Fitting a nanobody to a Streptomyces ester cyclase

An arginine stands out at this site on a Streptomyces ester cyclase, its long, charged side chain rising from strands rich in hydrophobic residues.

The target: MAGPAPDIHRELHRFHVMGDIVAVELTIRASFTGPFKTPVGTIEPTGAKLTVPTADFCYVENGKIKEFNCYVGLSAMLAQLGVQPDFASAVTASAATS

The starting binder, a 122-residue nanobody: QVQLVESGGGSVQAGGSLRLSCAASGSTDDGVITGWYRQAPGKQRELVAAISDKGNTQYADFVKGRFTISRDNAKNTVYLQMNSLKPEDTAVYYCKAYFFPSYGYEGLYSYWGQGTQVTVSS

The predicted pose of the binder on its target:
Amino acid sequence: MAGPAPDIHRELHRFHVMGDIVAVELTIRASFTGPFKTPVGTIEPTGAKLTVPTADFCYVENGKIKEFNCYVGLSAMLAQLGVQPDFASAVTASAATS
Amino acid sequence: QVQLVESGGGSVQAGGSLRLSCAASGSTDDGVITGWYRQAPGKQRELVAAISDKGNTQYADFVKGRFTISRDNAKNTVYLQMNSLKPEDTAVYYCKAYFFPSYGYEGLYSYWGQGTQVTVSS
Repeated sequence: MAGPAPDIHRELHRFHVMGDIVAVELTIRASFTGPFKTPVGTIEPTGAKLTVPTADFCYVENGKIKEFNCYVGLSAMLAQLGVQPDFASAVTASAATS
Repeated sequence: QVQLVESGGGSVQAGGSLRLSCAASGSTDDGVITGWYRQAPGKQRELVAAISDKGNTQYADFVKGRFTISRDNAKNTVYLQMNSLKPEDTAVYYCKAYFFPSYGYEGLYSYWGQGTQVTVSS
């Protein structure tokens, strides 16, 4: 769902080529300019600049990409979208299971 | 559609120098890592050097400081400066670029160049 940040792009910092494996440390950059839909409502765009730490692992076989893993710094992204963890609800929920 | 065009290959005596160029046609904002690979007759294709769009580099151990990879972002071109060439450097040299688009799923793509021959005579 590219709606919240249609200008999203990758900025590569470090990489390692190890035979048929390419590992990359990068930042995903974007602007929060489109609505972000959630199960409980829509977060309206703020224009905030997103800078999300990310790691990519690309596995190549016979010249073709066999497997691609992208590990996104989701907590950083959510904070930049204005989404904060709700520790109070988690405390309440955990107490109810006893 | 990205096309990679290598140039700069040729014949040179041992101890000589050559500079290979890999020019990419078609602009993109995607992140990119460009590598030079080589393949000698009867051998597997092996990495020589690689460079990211931010200038980070990696070299194979056999390079031992003889080759330097560099990038001119304005020309969208990657260079491999090859000094102190040895007969064992004789191979077809290939440029390969890996592109990292905005989304982290199935978006990675890569292209090979057609290769350029380097021949080092003793």

Numbering runs sequentially along each chain, without an antibody scheme. All structures and binding effects here are computed, and none has been tested experimentally. Each variant is compared with its parent, the best design so far.

S52V and D53Y alter CDR2 of the starting binder, which has no reliable pose and so no contacts to assign. Together they are predicted to yield a looser binder. The variant also fails to settle on the target, so no contact explains the drop.

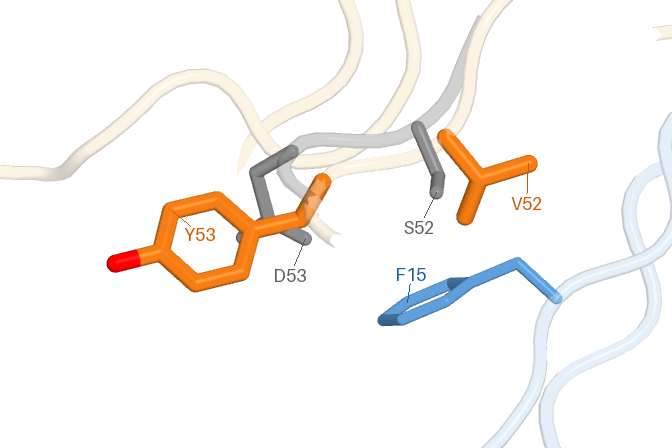
S52V and D53Y near target F15, with the old binder overlaid on the new pose, old side chains gray, new ones orange and target residues blue. In every panel, a dashed line is a polar contact in that particular model; a bond that most other predictions lack is treated as absent in the text.

S110L replaces a small polar residue in CDR3 of the same unplaced binder. The predicted change in binding is a large increase. A pose emerges with L110 against target V60 and I65, probably because leucine can cover a hydrophobic patch that serine cannot. This becomes the parent.

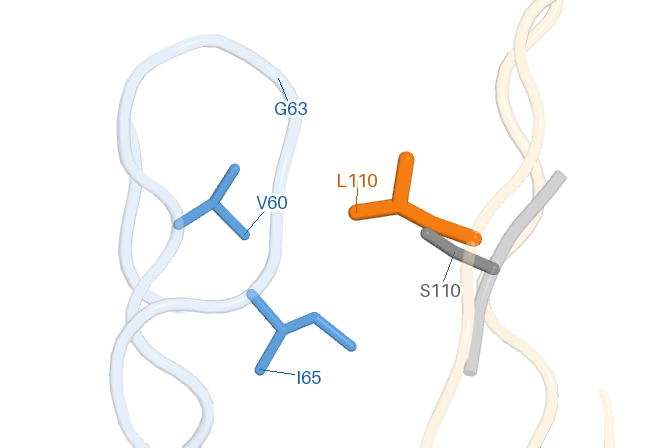
S110L with target V60, G63 and I65.

T57F, F100I and Y105D come together. Binder T57 grazes target F15, F100 lies on R10, L12 and V24, and Y105 on R10, C70 and V72. With these mutations the complex is expected to be far less stable. No dependable pose remains, plausibly because two aromatic contacts go at once.

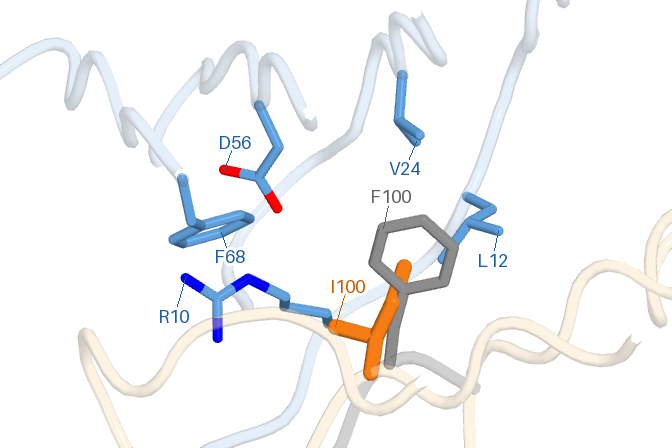
F100I with target R10, L12, V24, D56 and F68.

D30N changes a CDR1 residue with no lasting contact, while F100W enlarges the ring on target R10, L12 and V24. This variant is predicted to bind more avidly. N30 stays uninvolved and W100 rests on R10. Binder V32, S52 and K54 gain packing on L12, while Y105 leaves C70 and L108 leaves I65. An indole suits stacking against arginine, which may help, though neither mutation is tested alone. Both carry forward.

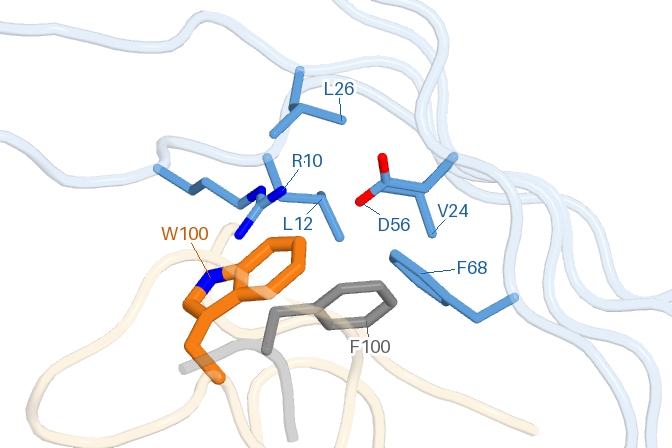
F100W with target R10, L12, V24, L26, D56 and F68.

D53N removes a charge from a binder residue that only brushes target L12. The modeled association is on par with the parent's. N53 brushes L12 too, suggesting that this charge matters little, and the parent is kept.

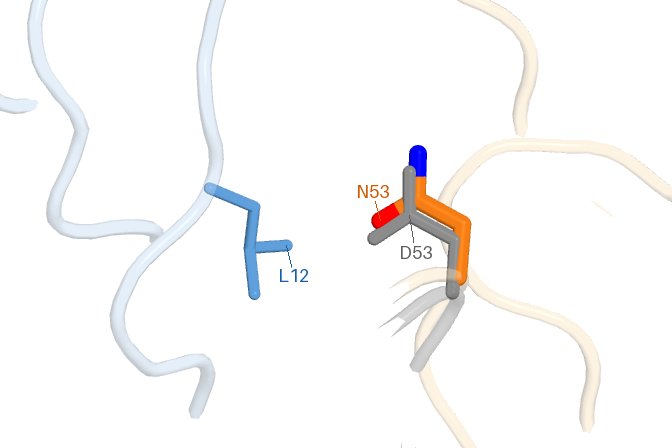
D53N beside target L12.

T57N, W100G and L110I affect the binder's slight touch on target F15, its ring on R10, and its leucine on V60, K64 and I65. Predicted binding is much weaker, and the pose becomes uncertain. Deleting the whole indole is an obvious suspect, but the other mutations may contribute.

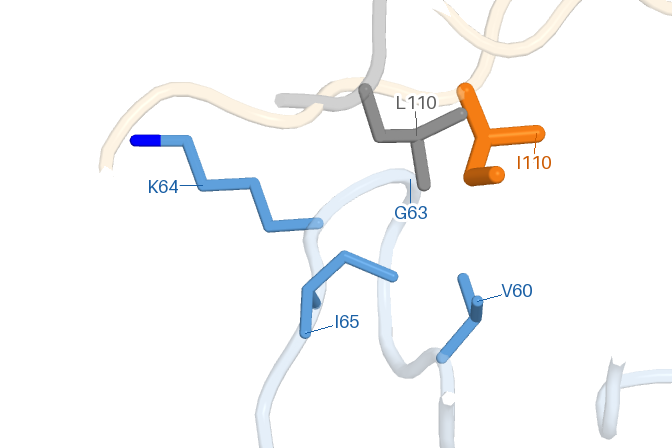
L110I with target V60, G63, K64 and I65.

V32P, W100F and Y105F are combined. Binder V32 contacts target L12, W100 contacts R10, and Y105 lies on A2 and I8 with a backbone hydrogen bond to R10. The model gives a far looser binder. P32, S52 and K54 all lack packing on L12. F100 shifts to L12, V24 and F68, F105 moves to F68, and Y103 picks up I8. Both mutated rings leave R10, which may be the cost.

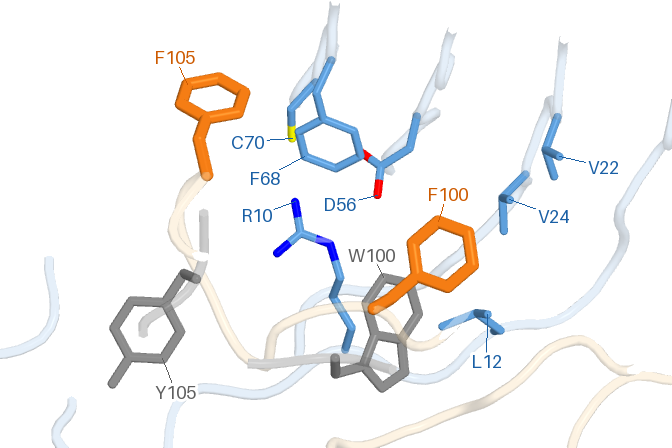
W100F and Y105F with target R10, L12, V24 and F68.

N56D, G107Q and L110M alter binder N56 on target F15, G107 just reaching R10 and F68, and L110 on V60, K64 and I65. Computed binding shows a large decrease. Q107 gains packing on F68, M110 adds G63 and Y105 reaches I28, but D56 only skims H13 and F15, and K54 leaves L12. A carboxylate may be a poor cover for F15, though its share is unresolved.

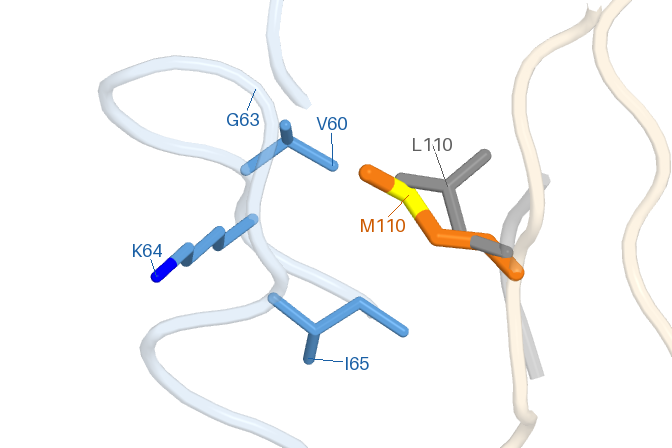
L110M with target V60, G63, K64 and I65.

S52Q lengthens a binder residue lying against target L12 and F15, and Y98A removes a ring from V22. The complex is predicted to be much less stable, with no trustworthy pose. Glutamine could crowd a tight spot, alanine could leave a cavity, or both.

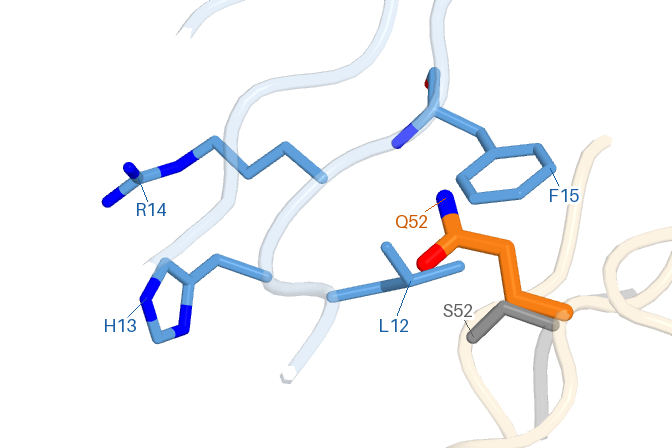
S52Q with target L12, H13, R14 and F15.

W100Q and E106W move a tryptophan along CDR3, from a position resting on target R10 to one that scarcely meets it. This variant is expected to bind far less avidly. It finds no clear pose, so the new indole apparently cannot stand in for the old.

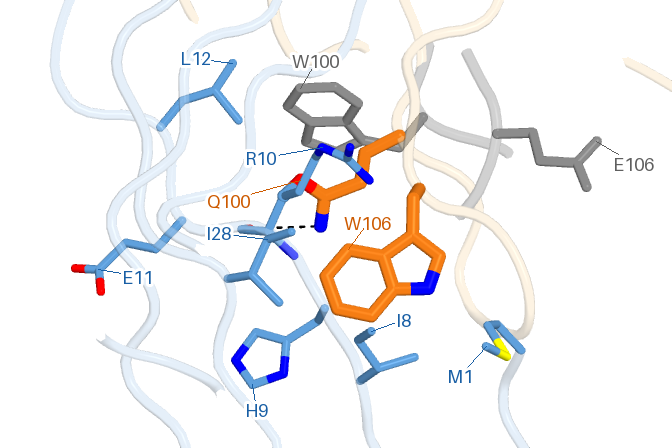
E106W and W100Q with target I8, R10, L12 and I28.

P101T, S102K and E106H change two binder residues without persistent contacts and the glutamate at the edge of target R10. The association is predicted to be favored over the parent's. T101 hydrogen-bonds to R10, including through backbone, while K102 makes no lasting contact. H106 hydrogen-bonds to target R10 and D56 and nestles against both, plus I28, F68 and C70. A compact ring that donates and accepts hydrogen bonds seems suited to this mixed pocket, although the credit cannot be divided. All three carry forward.

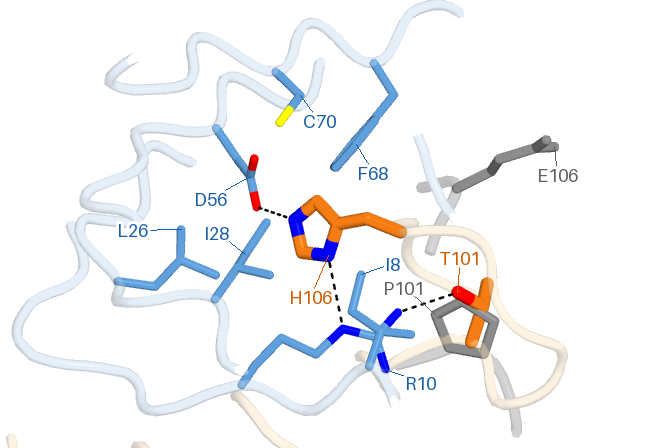
E106H and P101T with target R10, I28, D56, F68 and C70.

D53F and K54M make CDR2 more hydrophobic where D53 grazes target L12 and K54 lies against it. Modeled binding is much weaker. F53 finds no stable partner and M54 hardly reaches L12, so the added hydrophobic surface seems to go unburied.

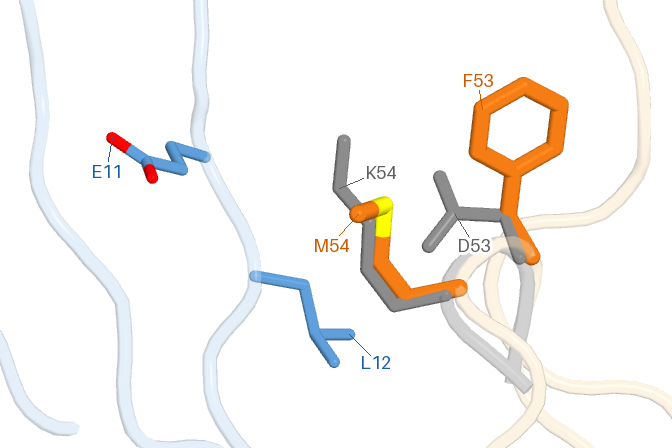
K54M and D53F with target E11 and L12.

I51T, S52V and T101D alter the binder's light touch on target F15, its packing on L12 and F15, and its hydrogen bonds to R10. They are predicted to yield a far looser binder. T51 and V52 keep the old contacts, binder N56 gains R14 and the F15 backbone, and W100 gains L12 as K54 loses it. D101, despite its complementary charge, does not hold R10, and Y105 and H106 also lose their bonds to it. That broken network is the likeliest cause.

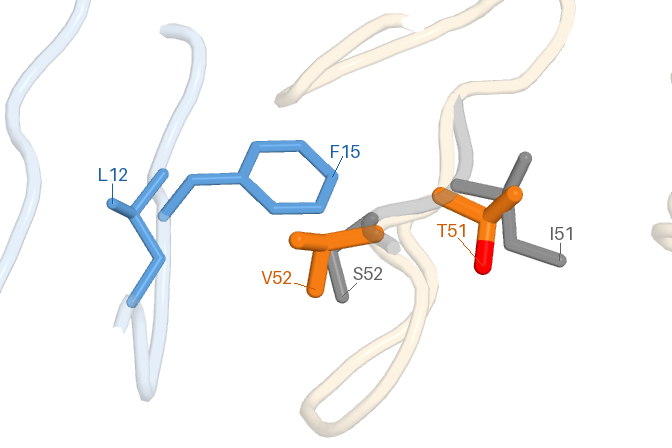
S52V and I51T with target L12 and F15.

L110V shortens the binder side chain on target V60, K64 and I65. The computed effect on binding is a decrease. V110 keeps K64 and I65 but loses V60, and binder Y98 trades I65 for C58 and V60. This single mutation suggests that reach matters here as well as hydrophobicity.

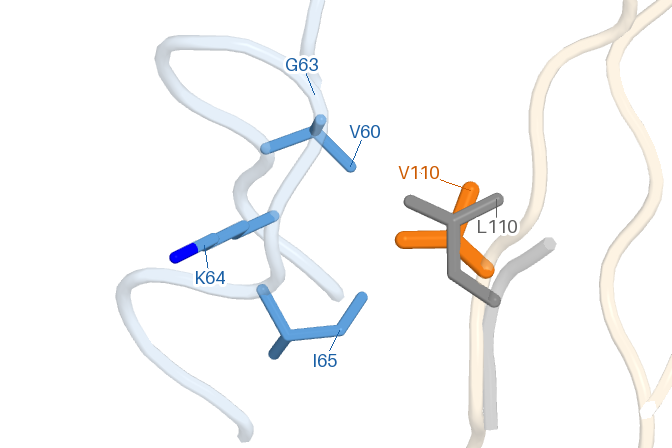
L110V with target V60, G63, K64 and I65.

K54E, Q58V and L110F change binder K54 on target L12, L110 on its patch, and Q58, which lies on F15 and V17 and hydrogen-bonds to the V17 backbone. The complex is expected to be far less stable. E54 retains L12 and F110 adds G63, but V58 keeps only F15. Binder Y98 leaves I65, T101 loses a bond to R10, and W112 loses its bond to the G63 backbone. Valine cannot replace glutamine's hydrogen bond, and the bulkier F110 may displace its neighbors.

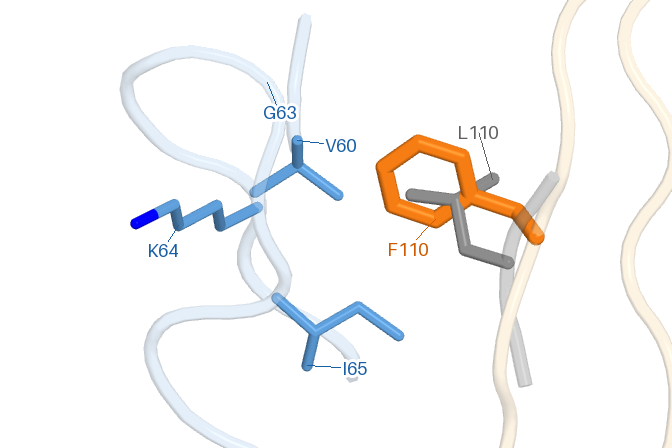
L110F with target V60, G63, K64 and I65.

W100F, Y105F and L110A trim binder W100 on target R10 and L26, Y105 with its backbone bond to R10, and L110 on V60, K64 and I65. This variant is predicted to bind less avidly. F100 keeps both partners, but F105 disengages, A110 reaches only I65, and K54 leaves L12. As with valine, shortening position 110 probably costs packing, though it is not isolated here.

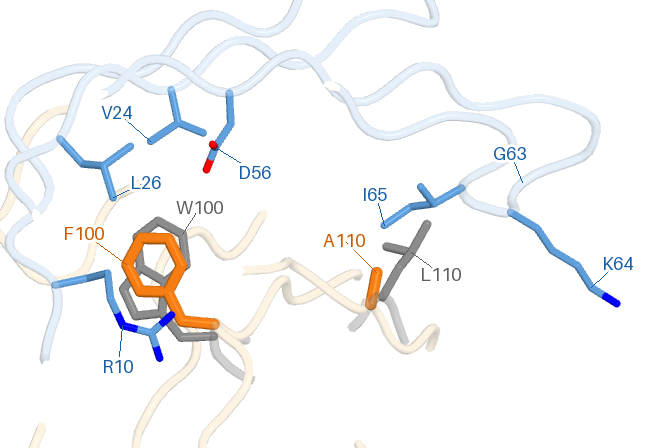
W100F and L110A with target R10, L26, K64 and I65.

The best design overall carries D30N, F100W, P101T, S102K, E106H and S110L. It is predicted to bind far better than the start, with moderate confidence in the interface.

Its sequence: QVQLVESGGGSVQAGGSLRLSCAASGSTDNGVITGWYRQAPGKQRELVAAISDKGNTQYADFVKGRFTISRDNAKNTVYLQMNSLKPEDTAVYYCKAYFWTKYGYHGLYLYWGQGTQVTVSS

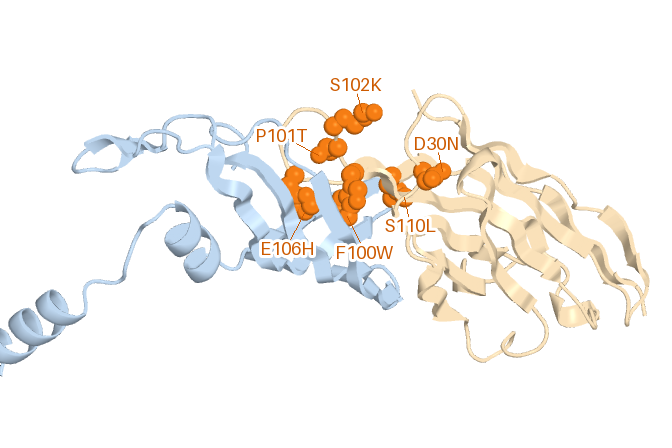
The final complex, with the target pale blue, the binder pale orange and side chains that differ from the start as orange spheres.

The predictions favor a binder that surrounds target R10 with an aromatic ring and neutral hydrogen-bonding partners: W100, T101, the Y105 backbone and H106, which also bonds to target D56. They favor leucine at 110 to span target V60, K64 and I65, with binder Y98 on V22 and I65, L108 on C58 and F68, and W112 bonded to the G63 backbone. Across target L12, F15 and V17, they favor keeping binder I33, L47, A50, S52, K54 and N56 for packing and Q58 for its bond to the V17 backbone. They disfavor shortening 110 and, on the weaker evidence of combined mutations, removing the rings at 98 or 100, enlarging 52, making 53 and 54 hydrophobic, or placing aspartate at 56, 101 or 105.